The target was the transposase IS30-like HTH domain-containing protein from Edwardsiella, possibly just one domain of it: MKRLWTKQEERQLEQGIADGQSLKAIAGQLGRTYASVSQKTYVMGLPRRAFYIDQWDINMAHALRAEGLTHPAIAEKLELERRTVDYIIYHKKPDSCHAAV

The starting design was a 92-residue minibinder: SDFKKIEEKVEALYKKNPDNPVVVVVYNHFIELLLARDKKDKEKDKDFNDAEDELIEFLEDFLNDPDDFDDFDESDEEFFDAFDEILELLKQ

The two are predicted to dock like this:
């Protein structure tokens, strides 16, 4: 039987993140697995701007790289993690200004 | 571990299940592993091992206690087998 996340548990997760606690520490406090806490963090849209990148982010990161910005500078400007910028520059292609729908 | 096989399985899984939060989180962990592998500095091996450990821990937690999760579609159980295969490959 699934153990549903309660609003109290969700608030405790949110507060723990705001207090700078690790997800493992929060999992221990809630009696939840690390993976369940990690997934709930994603579902709630809490910190770790993981790979929710869209085509606009891809195009902008490539354009800024072409202007000579370093990956850390691009990350700061676009408010992305450096790892996300690395992924975009090495593994994603920008739109060729078109018309792809 | 057979990194290319892992990559192919994770990508296929994400393509088939892009709206399943458990699959998305596994995909995100794999992307961090891929990025750590491609680093060219002294921290490359540590970052790779750390990312690999986190992906293994996620998969083990899910496969051992799927009832601790409440935000995935159980009607498509195909990804359980894929997760088992990915975990096995990571531990080689």
């Amino acid at each position: 039987m699934k153990r549903l996340w309660t609003k109290q548990e969700e608030r405790q997760l949110e507060q723990g993140i705001a207090d700078g606690q690790s997800l493992k520490a929060i999992a221990g406090q809630l009696g939840r697995t690390y993976a369940s806490v990690s997934q709930k963090t994603y579902v709630m849209g809490l910190p770790r701007r993981a790979f929710y990148i869209d085509q606009w982010d891809i195009n902008m990161a490539h354009a800024l790289r072409a202007e000579g910005l370093t990956h850390p500078a691009i990350a700061e400007k676009l408010e992305l993690e450096r790892r996300t910028v690395d992924y975009i520059i090495y593994h994603k292609k920008p739109d060729s200004c078109h018309a792809a729908v | 571990s057979d990194f290319k096989k892992i990559e192919e399985k994770v990508e296929a899984l994400y393509k088939k299940n892009p709206d399943n939060p458990v699959v998305v989180v596994v995909y995100n962990h794999f992307i961090e592993l891929l990025l750590a592998r491609d680093k060219k500095d002294k921290e490359k091996d540590k970052d790779f091992n750390d990312a690999e450990d986190e992906l293994i821990e996620f998969l083990e937690d899910f496969l051992n206690d799927p009832d601790d999760f409440d935000d995935f579609d159980e009607s498509d159980e195909e990804f359980f087998d894929a997760f088992d295969e990915i975990l096995e490959l990571l531990k080689q």

The site centered on the target helix bearing Y34, A35, Q39 and Y42, which met the binder's second and third helices. An acidic binder loop lay along the target's N-terminus, near its positively charged K2, R32 and K40. Every structure and outcome described here was computed, and none was measured.

Each step edited the parent sequence, meaning the best design so far, and was compared with it.

## Step 1: Position 70

The first edit was D to N at position 70, where the loop's aspartate rested against the target's L4 and W5, hydrogen bonded to W5's backbone and formed a salt bridge with K40. The variant was predicted to bind more weakly and was dropped. It could not be placed reliably on the target. Asparagine has a similar shape but no charge, suggesting that the pairing with K40 mattered.

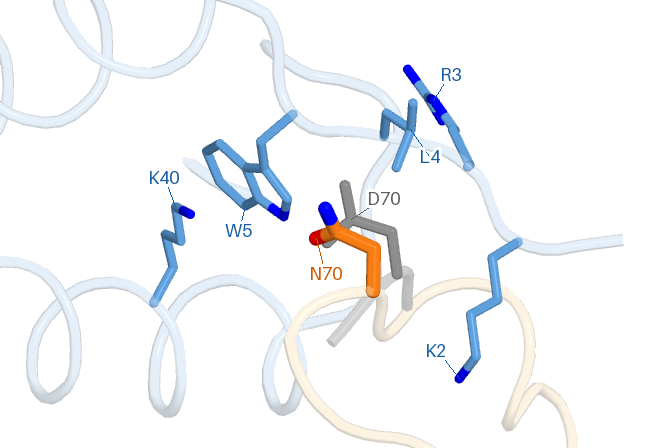
D to N at position 70 beside the target's K2, W5 and K40, with the old side chain gray, the new one orange and target residues blue. Only one of the repeated predictions is pictured each time, with dashes for its possible hydrogen bonds; some don't hold up in repeat predictions, and the text doesn't count them.

## Step 2: Position 21

Next came P to S at position 21, in the second helix, where proline touched the target's Q39, Y42 and V43. This design was predicted to bind more tightly and became the parent sequence. Serine gave up V43 but hydrogen bonded to Q39, which proline's side chain cannot do. The binder's H29 also gained a hydrogen bond to the target's Y34, so the benefit may have been shared.

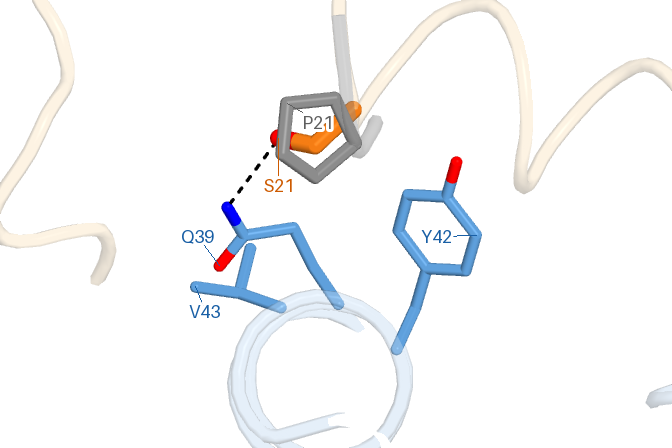
P to S at position 21, with the target's Q39, Y42 and V43.

## Step 3: Position 21

S to F at position 21 replaced the new serine, which bonded to the target's Q39 and touched Y42. Predicted binding was much weaker, and serine stayed. The ring lay against the target's V43 and F51, the binder shifted, and H29 lost its bond to the target's Y34. A bulky group unable to bond with Q39 apparently fitted poorly.

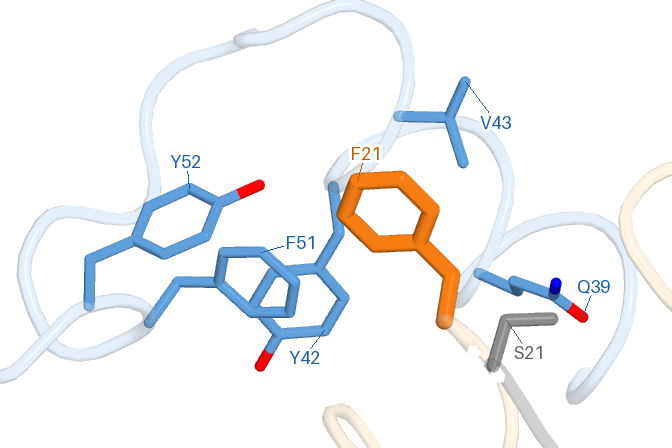
S to F at position 21, with the target's Q39, Y42, V43, F51 and Y52.

## Step 4: Positions 58, 62 and 69

This step combined F to A at position 58, F to Y at position 62 and F to Y at position 69. All three rings met the target's A35, though F62 only grazed it. F58 also touched the target's S38 and Q39, and F69 its S36 and Q39. The combination was expected to hurt badly and was discarded. No dependable binding arrangement emerged, and the blame could not be assigned to one edit.

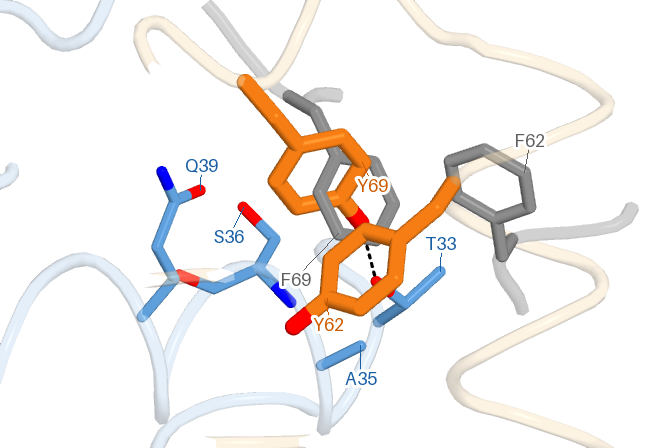
F to Y at positions 62 and 69, with the target's T33, A35, S36 and Q39.

## Step 5: Position 24

V to F at position 24 enlarged a second-helix residue that leaned on the target's Y42. The result was predicted to bind more weakly, so valine remained. Phenylalanine kept Y42 and reached the target's Y52, but the binder's H29 lost its bond to Y34. Accommodating the rigid ring may have cost more than the added contact was worth.

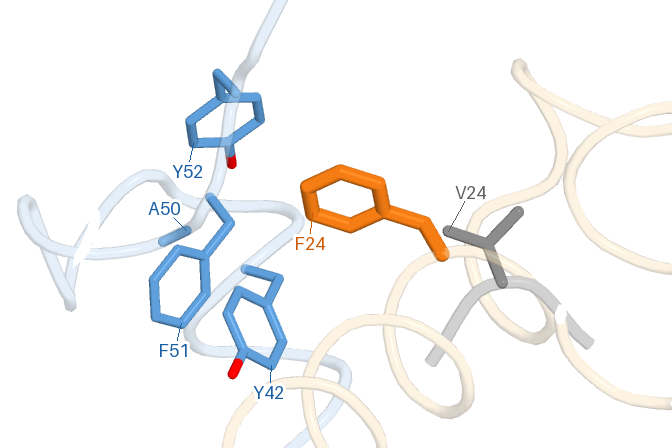
V to F at position 24, with the target's Y42, F51 and Y52.

## Step 6: Position 68

D to R at position 68 reversed a charge in the loop. The aspartate had formed a salt bridge with the target's R32 and hydrogen bonds with T33, while its backbone bonded to R32 and S36. The edit was expected to hurt severely and was rejected. The modelled complex became too uncertain to read, but arginine would probably repel R32 and could not accept aspartate's hydrogen bonds.

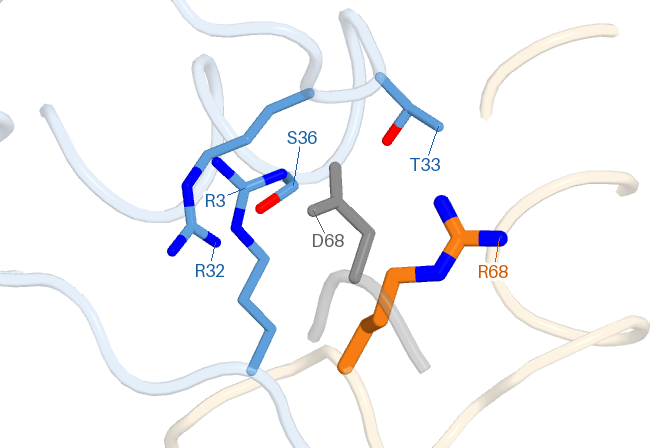
D to R at position 68, with the target's R3, R32, T33 and S36.

## Step 7: Position 67

The neighboring edit was D to I at position 67. This aspartate lay against the target's M1 and K2, hydrogen bonded to M1's backbone and paired backbone to backbone with R3. The variant was predicted to bind far more weakly and was set aside. Of those contacts, only the R3 pairing survived, and the binder moved. A nonpolar side chain seemed unable to secure the target's N-terminus.

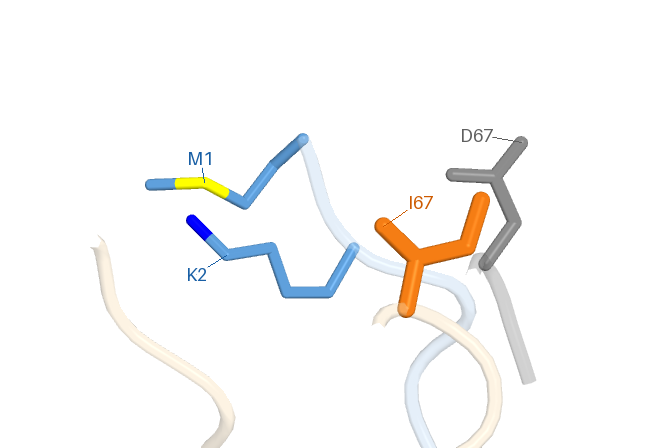
D to I at position 67, with the target's M1 and K2.

## Step 8: Position 58

F to S at position 58 removed the third-helix ring covering the target's A35, S38 and Q39. Much weaker binding was predicted, and phenylalanine was retained. Serine only brushed the target's Y34 and A35, and the binder repositioned. The target's small side chains here probably left a space that needed a large partner to fill it.

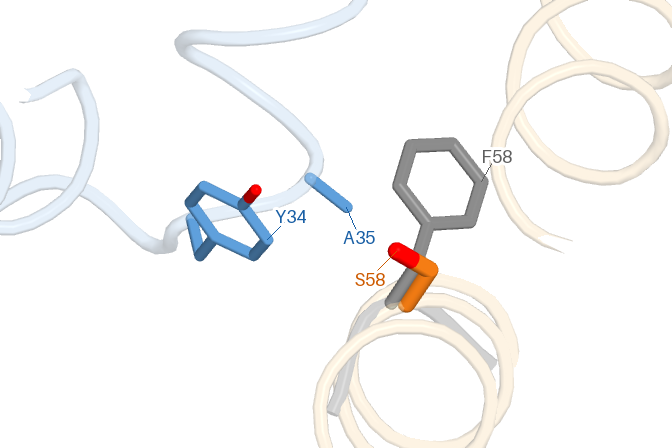
F to S at position 58 near the target's Y34 and A35, with the old binder overlaid on the new pose.

## Step 9: Position 54

E to W at position 54 replaced a third-helix glutamate that just reached the target's Y34. This was expected to hurt considerably and was not kept. Tryptophan hydrogen bonded to Y34 and touched S38, but the binder shifted, separating its H29 from Y34 and its D65 and D68 from close packing with the target's T33. The large ring may have crowded out a better arrangement.

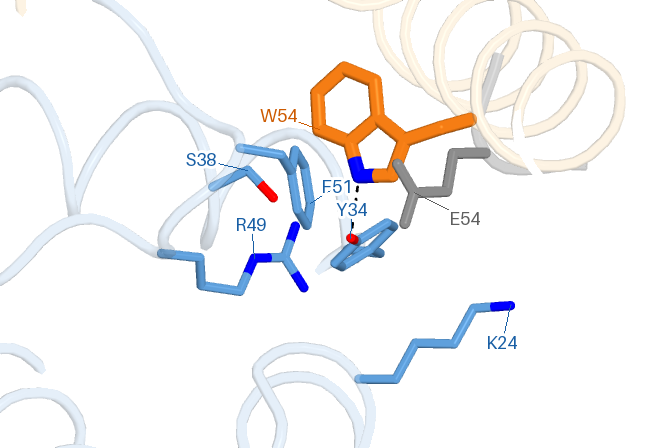
E to W at position 54, with the target's K24, Y34, S38, R49 and F51.

## Step 10: Position 24

V to M at position 24 again replaced the valine beside the target's Y42. Predicted binding was essentially unchanged, and the parent sequence stood. Methionine kept the Y42 contact, and the binder's H29 stayed bonded to the target's Y34. Its flexible chain perhaps fitted where phenylalanine had not.

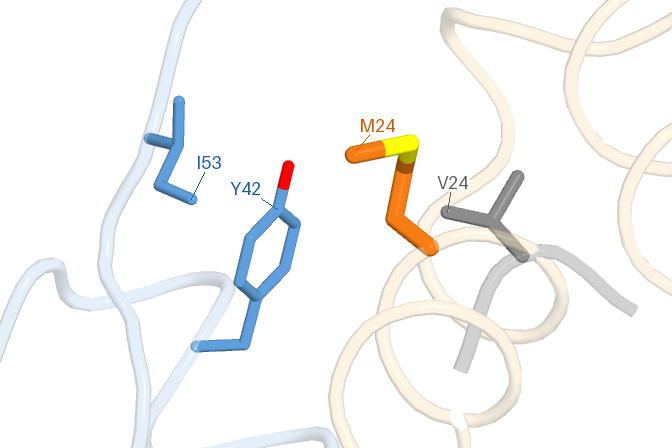
V to M at position 24, with the target's Y42 and I53.

## Step 11: Position 35

L to F at position 35 changed a second-helix leucine that rested on the target's Y87. The design was predicted to bind more tightly and became the parent sequence. Yet phenylalanine made no consistent contact with the target, so the contacts did not explain the gain.

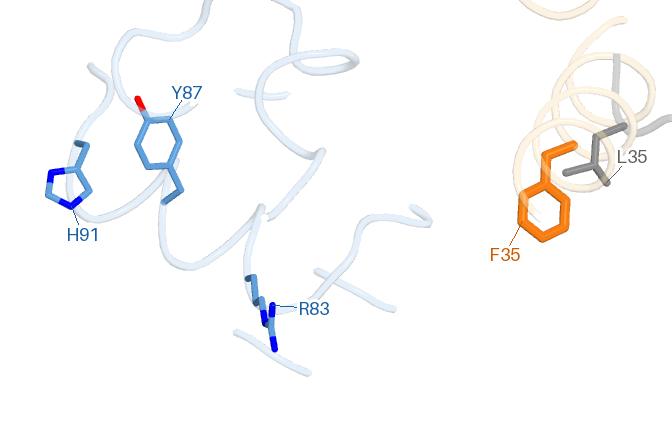
L to F at position 35, with the target's R83, Y87 and H91.

## Step 12: Position 25

V to L at position 25 lengthened another second-helix residue touching the target's Y42. The edit was expected neither to help nor to hurt, and valine stayed. Leucine met both Y42 and Q39, and the binder shifted, pairing its E32 with the target's R83. Either nonpolar side chain seemed adequate.

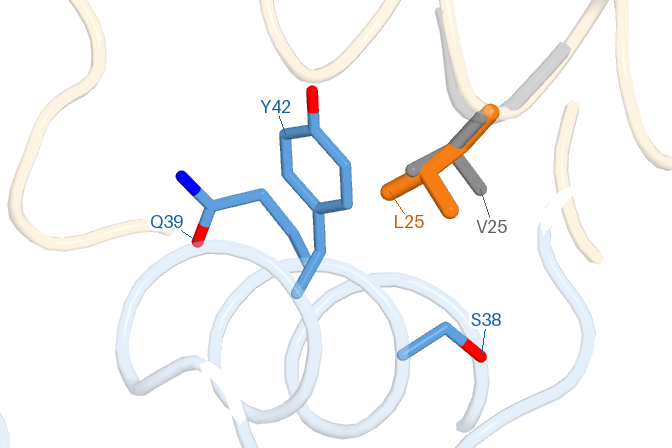
V to L at position 25 near the target's S38, Q39 and Y42, with the old binder overlaid on the new pose.

## Step 13: Positions 22, 54 and 61

V to S at position 22, E to M at position 54 and D to N at position 61 came together. V22 grazed the target's Q39, E54 touched its Y34, and D61 sat against its T33 and A35, hydrogen bonding to the backbone of Y34 and A35. The variant was predicted to bind much more weakly and was dropped.

Serine gained a bond to Q39 and methionine kept Y34, but asparagine lost the bond to Y34's backbone. Aspartate suits the exposed backbone NH groups at the start of a helix, so that loss was a plausible cause, though no edit was isolated.

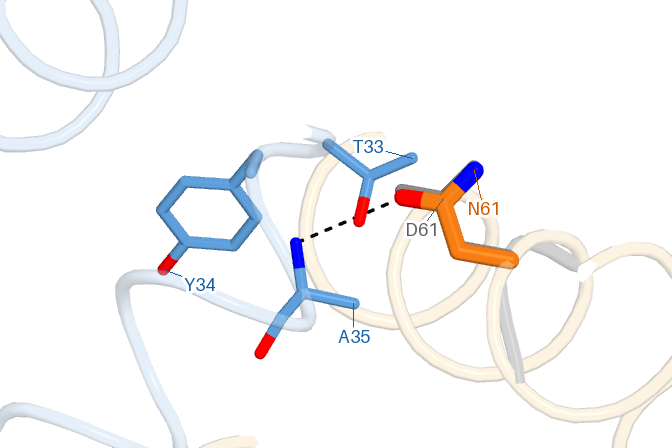
D to N at position 61 near the target's T33, Y34 and A35, with the old binder overlaid on the new pose.

## Step 14: Position 67

D to L at position 67 again replaced the aspartate contacting the target's M1, K2 and R3. The edit was expected to hurt substantially and was rejected. Leucine still touched M1 and K2 and kept the R3 pairing, but the binder shifted. Like isoleucine, it lacked the negative charge and the bond to M1's backbone, suggesting that packing alone was insufficient.

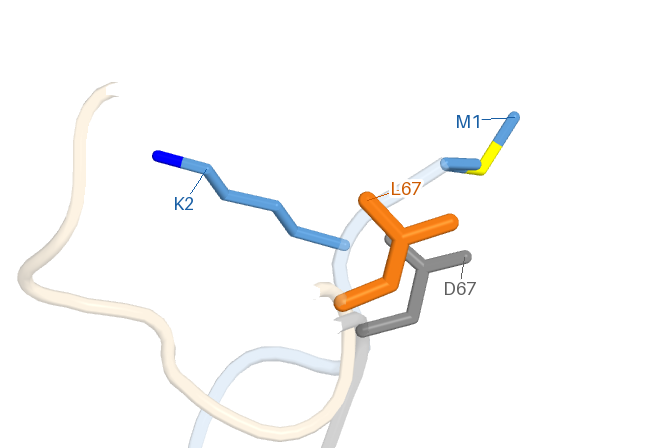
D to L at position 67 near the target's M1 and K2, with the old binder overlaid on the new pose.

## Step 15: Position 24

V to L at position 24 added one carbon to the valine against the target's Y42. Far weaker binding was predicted, and valine remained. Leucine still touched Y42, but the binder moved and its H29 and E54 left the target's Y34. Since methionine had been tolerated, shape probably mattered more than size.

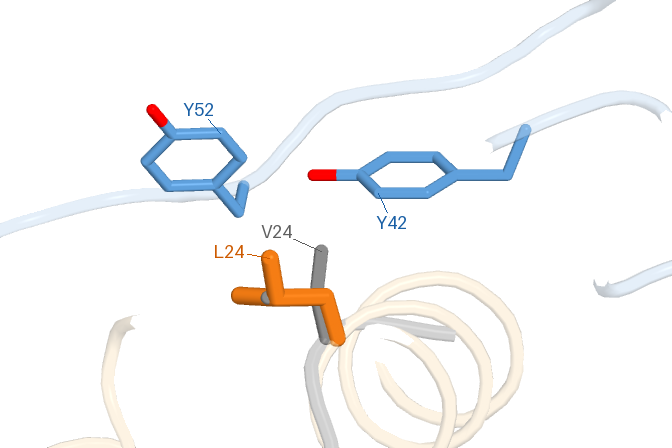
V to L at position 24 near the target's Y42 and Y52, with the old binder overlaid on the new pose.

## Step 16: Positions 67, 68 and 70

This step made D to Q at position 67, D to W at position 68 and D to Y at position 70. These aspartates had held the target's N-terminus, R32, T33, S36 and K40. The design was predicted to bind far more weakly and was discarded. Glutamine found no lasting partner, tryptophan touched only the target's M1, and tyrosine met its Q39 and V43. Losing the loop's charged and polar network was the likely cause.

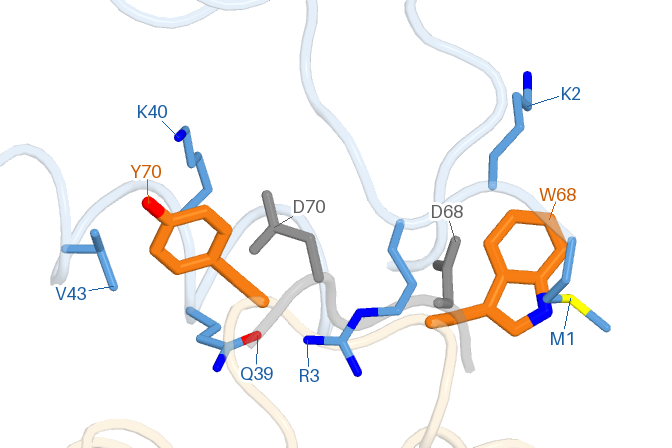
D to W at position 68 and D to Y at position 70 near the target's M1, K2, Q39, K40 and V43, with the old binder overlaid on the new pose.

## Step 17: Positions 22, 39 and 88

The edits were V to I at position 22, K to A at position 39 and E to N at position 88. V22 grazed the target's Q39, while the binder's K39, in a loop, and E88, in its fourth helix, had no regular target partner. Together they were expected to help, and all were kept.

Contacts at those positions stayed the same, but the binder's H29 now touched the target's R48 and its E32 formed a salt bridge with R49. The effect was presumably indirect, and no single edit could be credited.

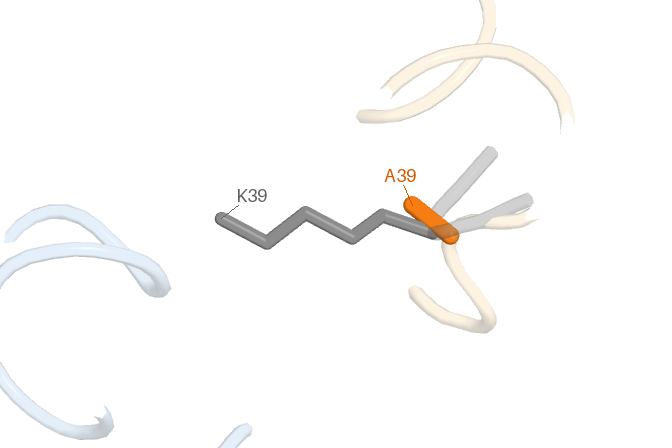
K to A at position 39, with the old binder overlaid on the new pose and no target residue near enough to show.

## The final design

The best design came from step 17: SDFKKIEEKVEALYKKNPDNSIVVVVYNHFIELLFARDAKDKEKDKDFNDAEDELIEFLEDFLNDPDDFDDFDESDEEFFDAFDEILNLLKQ

It carried S21, I22, F35, A39 and N88. It was predicted to bind much more tightly than the starting design, with a confidently modelled interface.

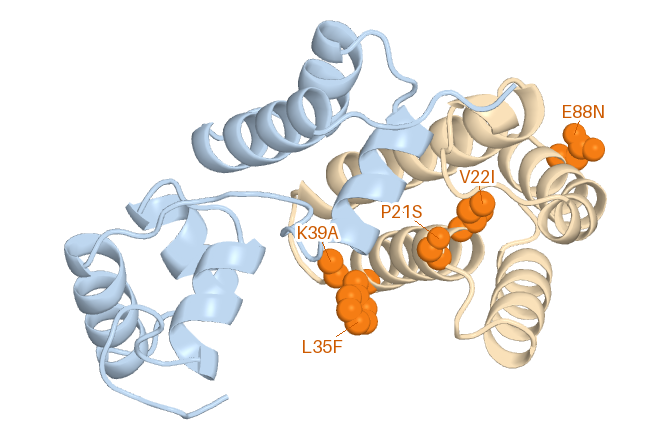
The final complex, with the target pale blue, the binder pale orange and side chains that differ from the start as orange spheres.

## What this target wants

The predictions favored an acidic binder loop, with D67 at the target's N-terminus, D68 at its R32 and T33, and D70 at its W5 and K40. Every replacement tried there weakened predicted binding, even asparagine at 70.

Along the target's central helix, they favored a large nonpolar residue at binder position 58, a small hydrogen-bonding one at 21, valine or methionine at 24, and valine or leucine at 25. The binder's F69 and D61 also contacted this helix, though neither was tested alone. In the final model, the binder's H29 bonded to the target's Y34 and R48, its E32 and E54 paired with R48 and R49, and its E57 paired with K24.

The predictions argued against removing the loop's negative charges, replacing F58 with a small residue, placing large rings at 21, 24 or 54, or using leucine at 24. New contacts were often a poor trade when they displaced existing ones, and every variant seen to lose the bond between the binder's H29 and the target's Y34 was predicted to bind more weakly.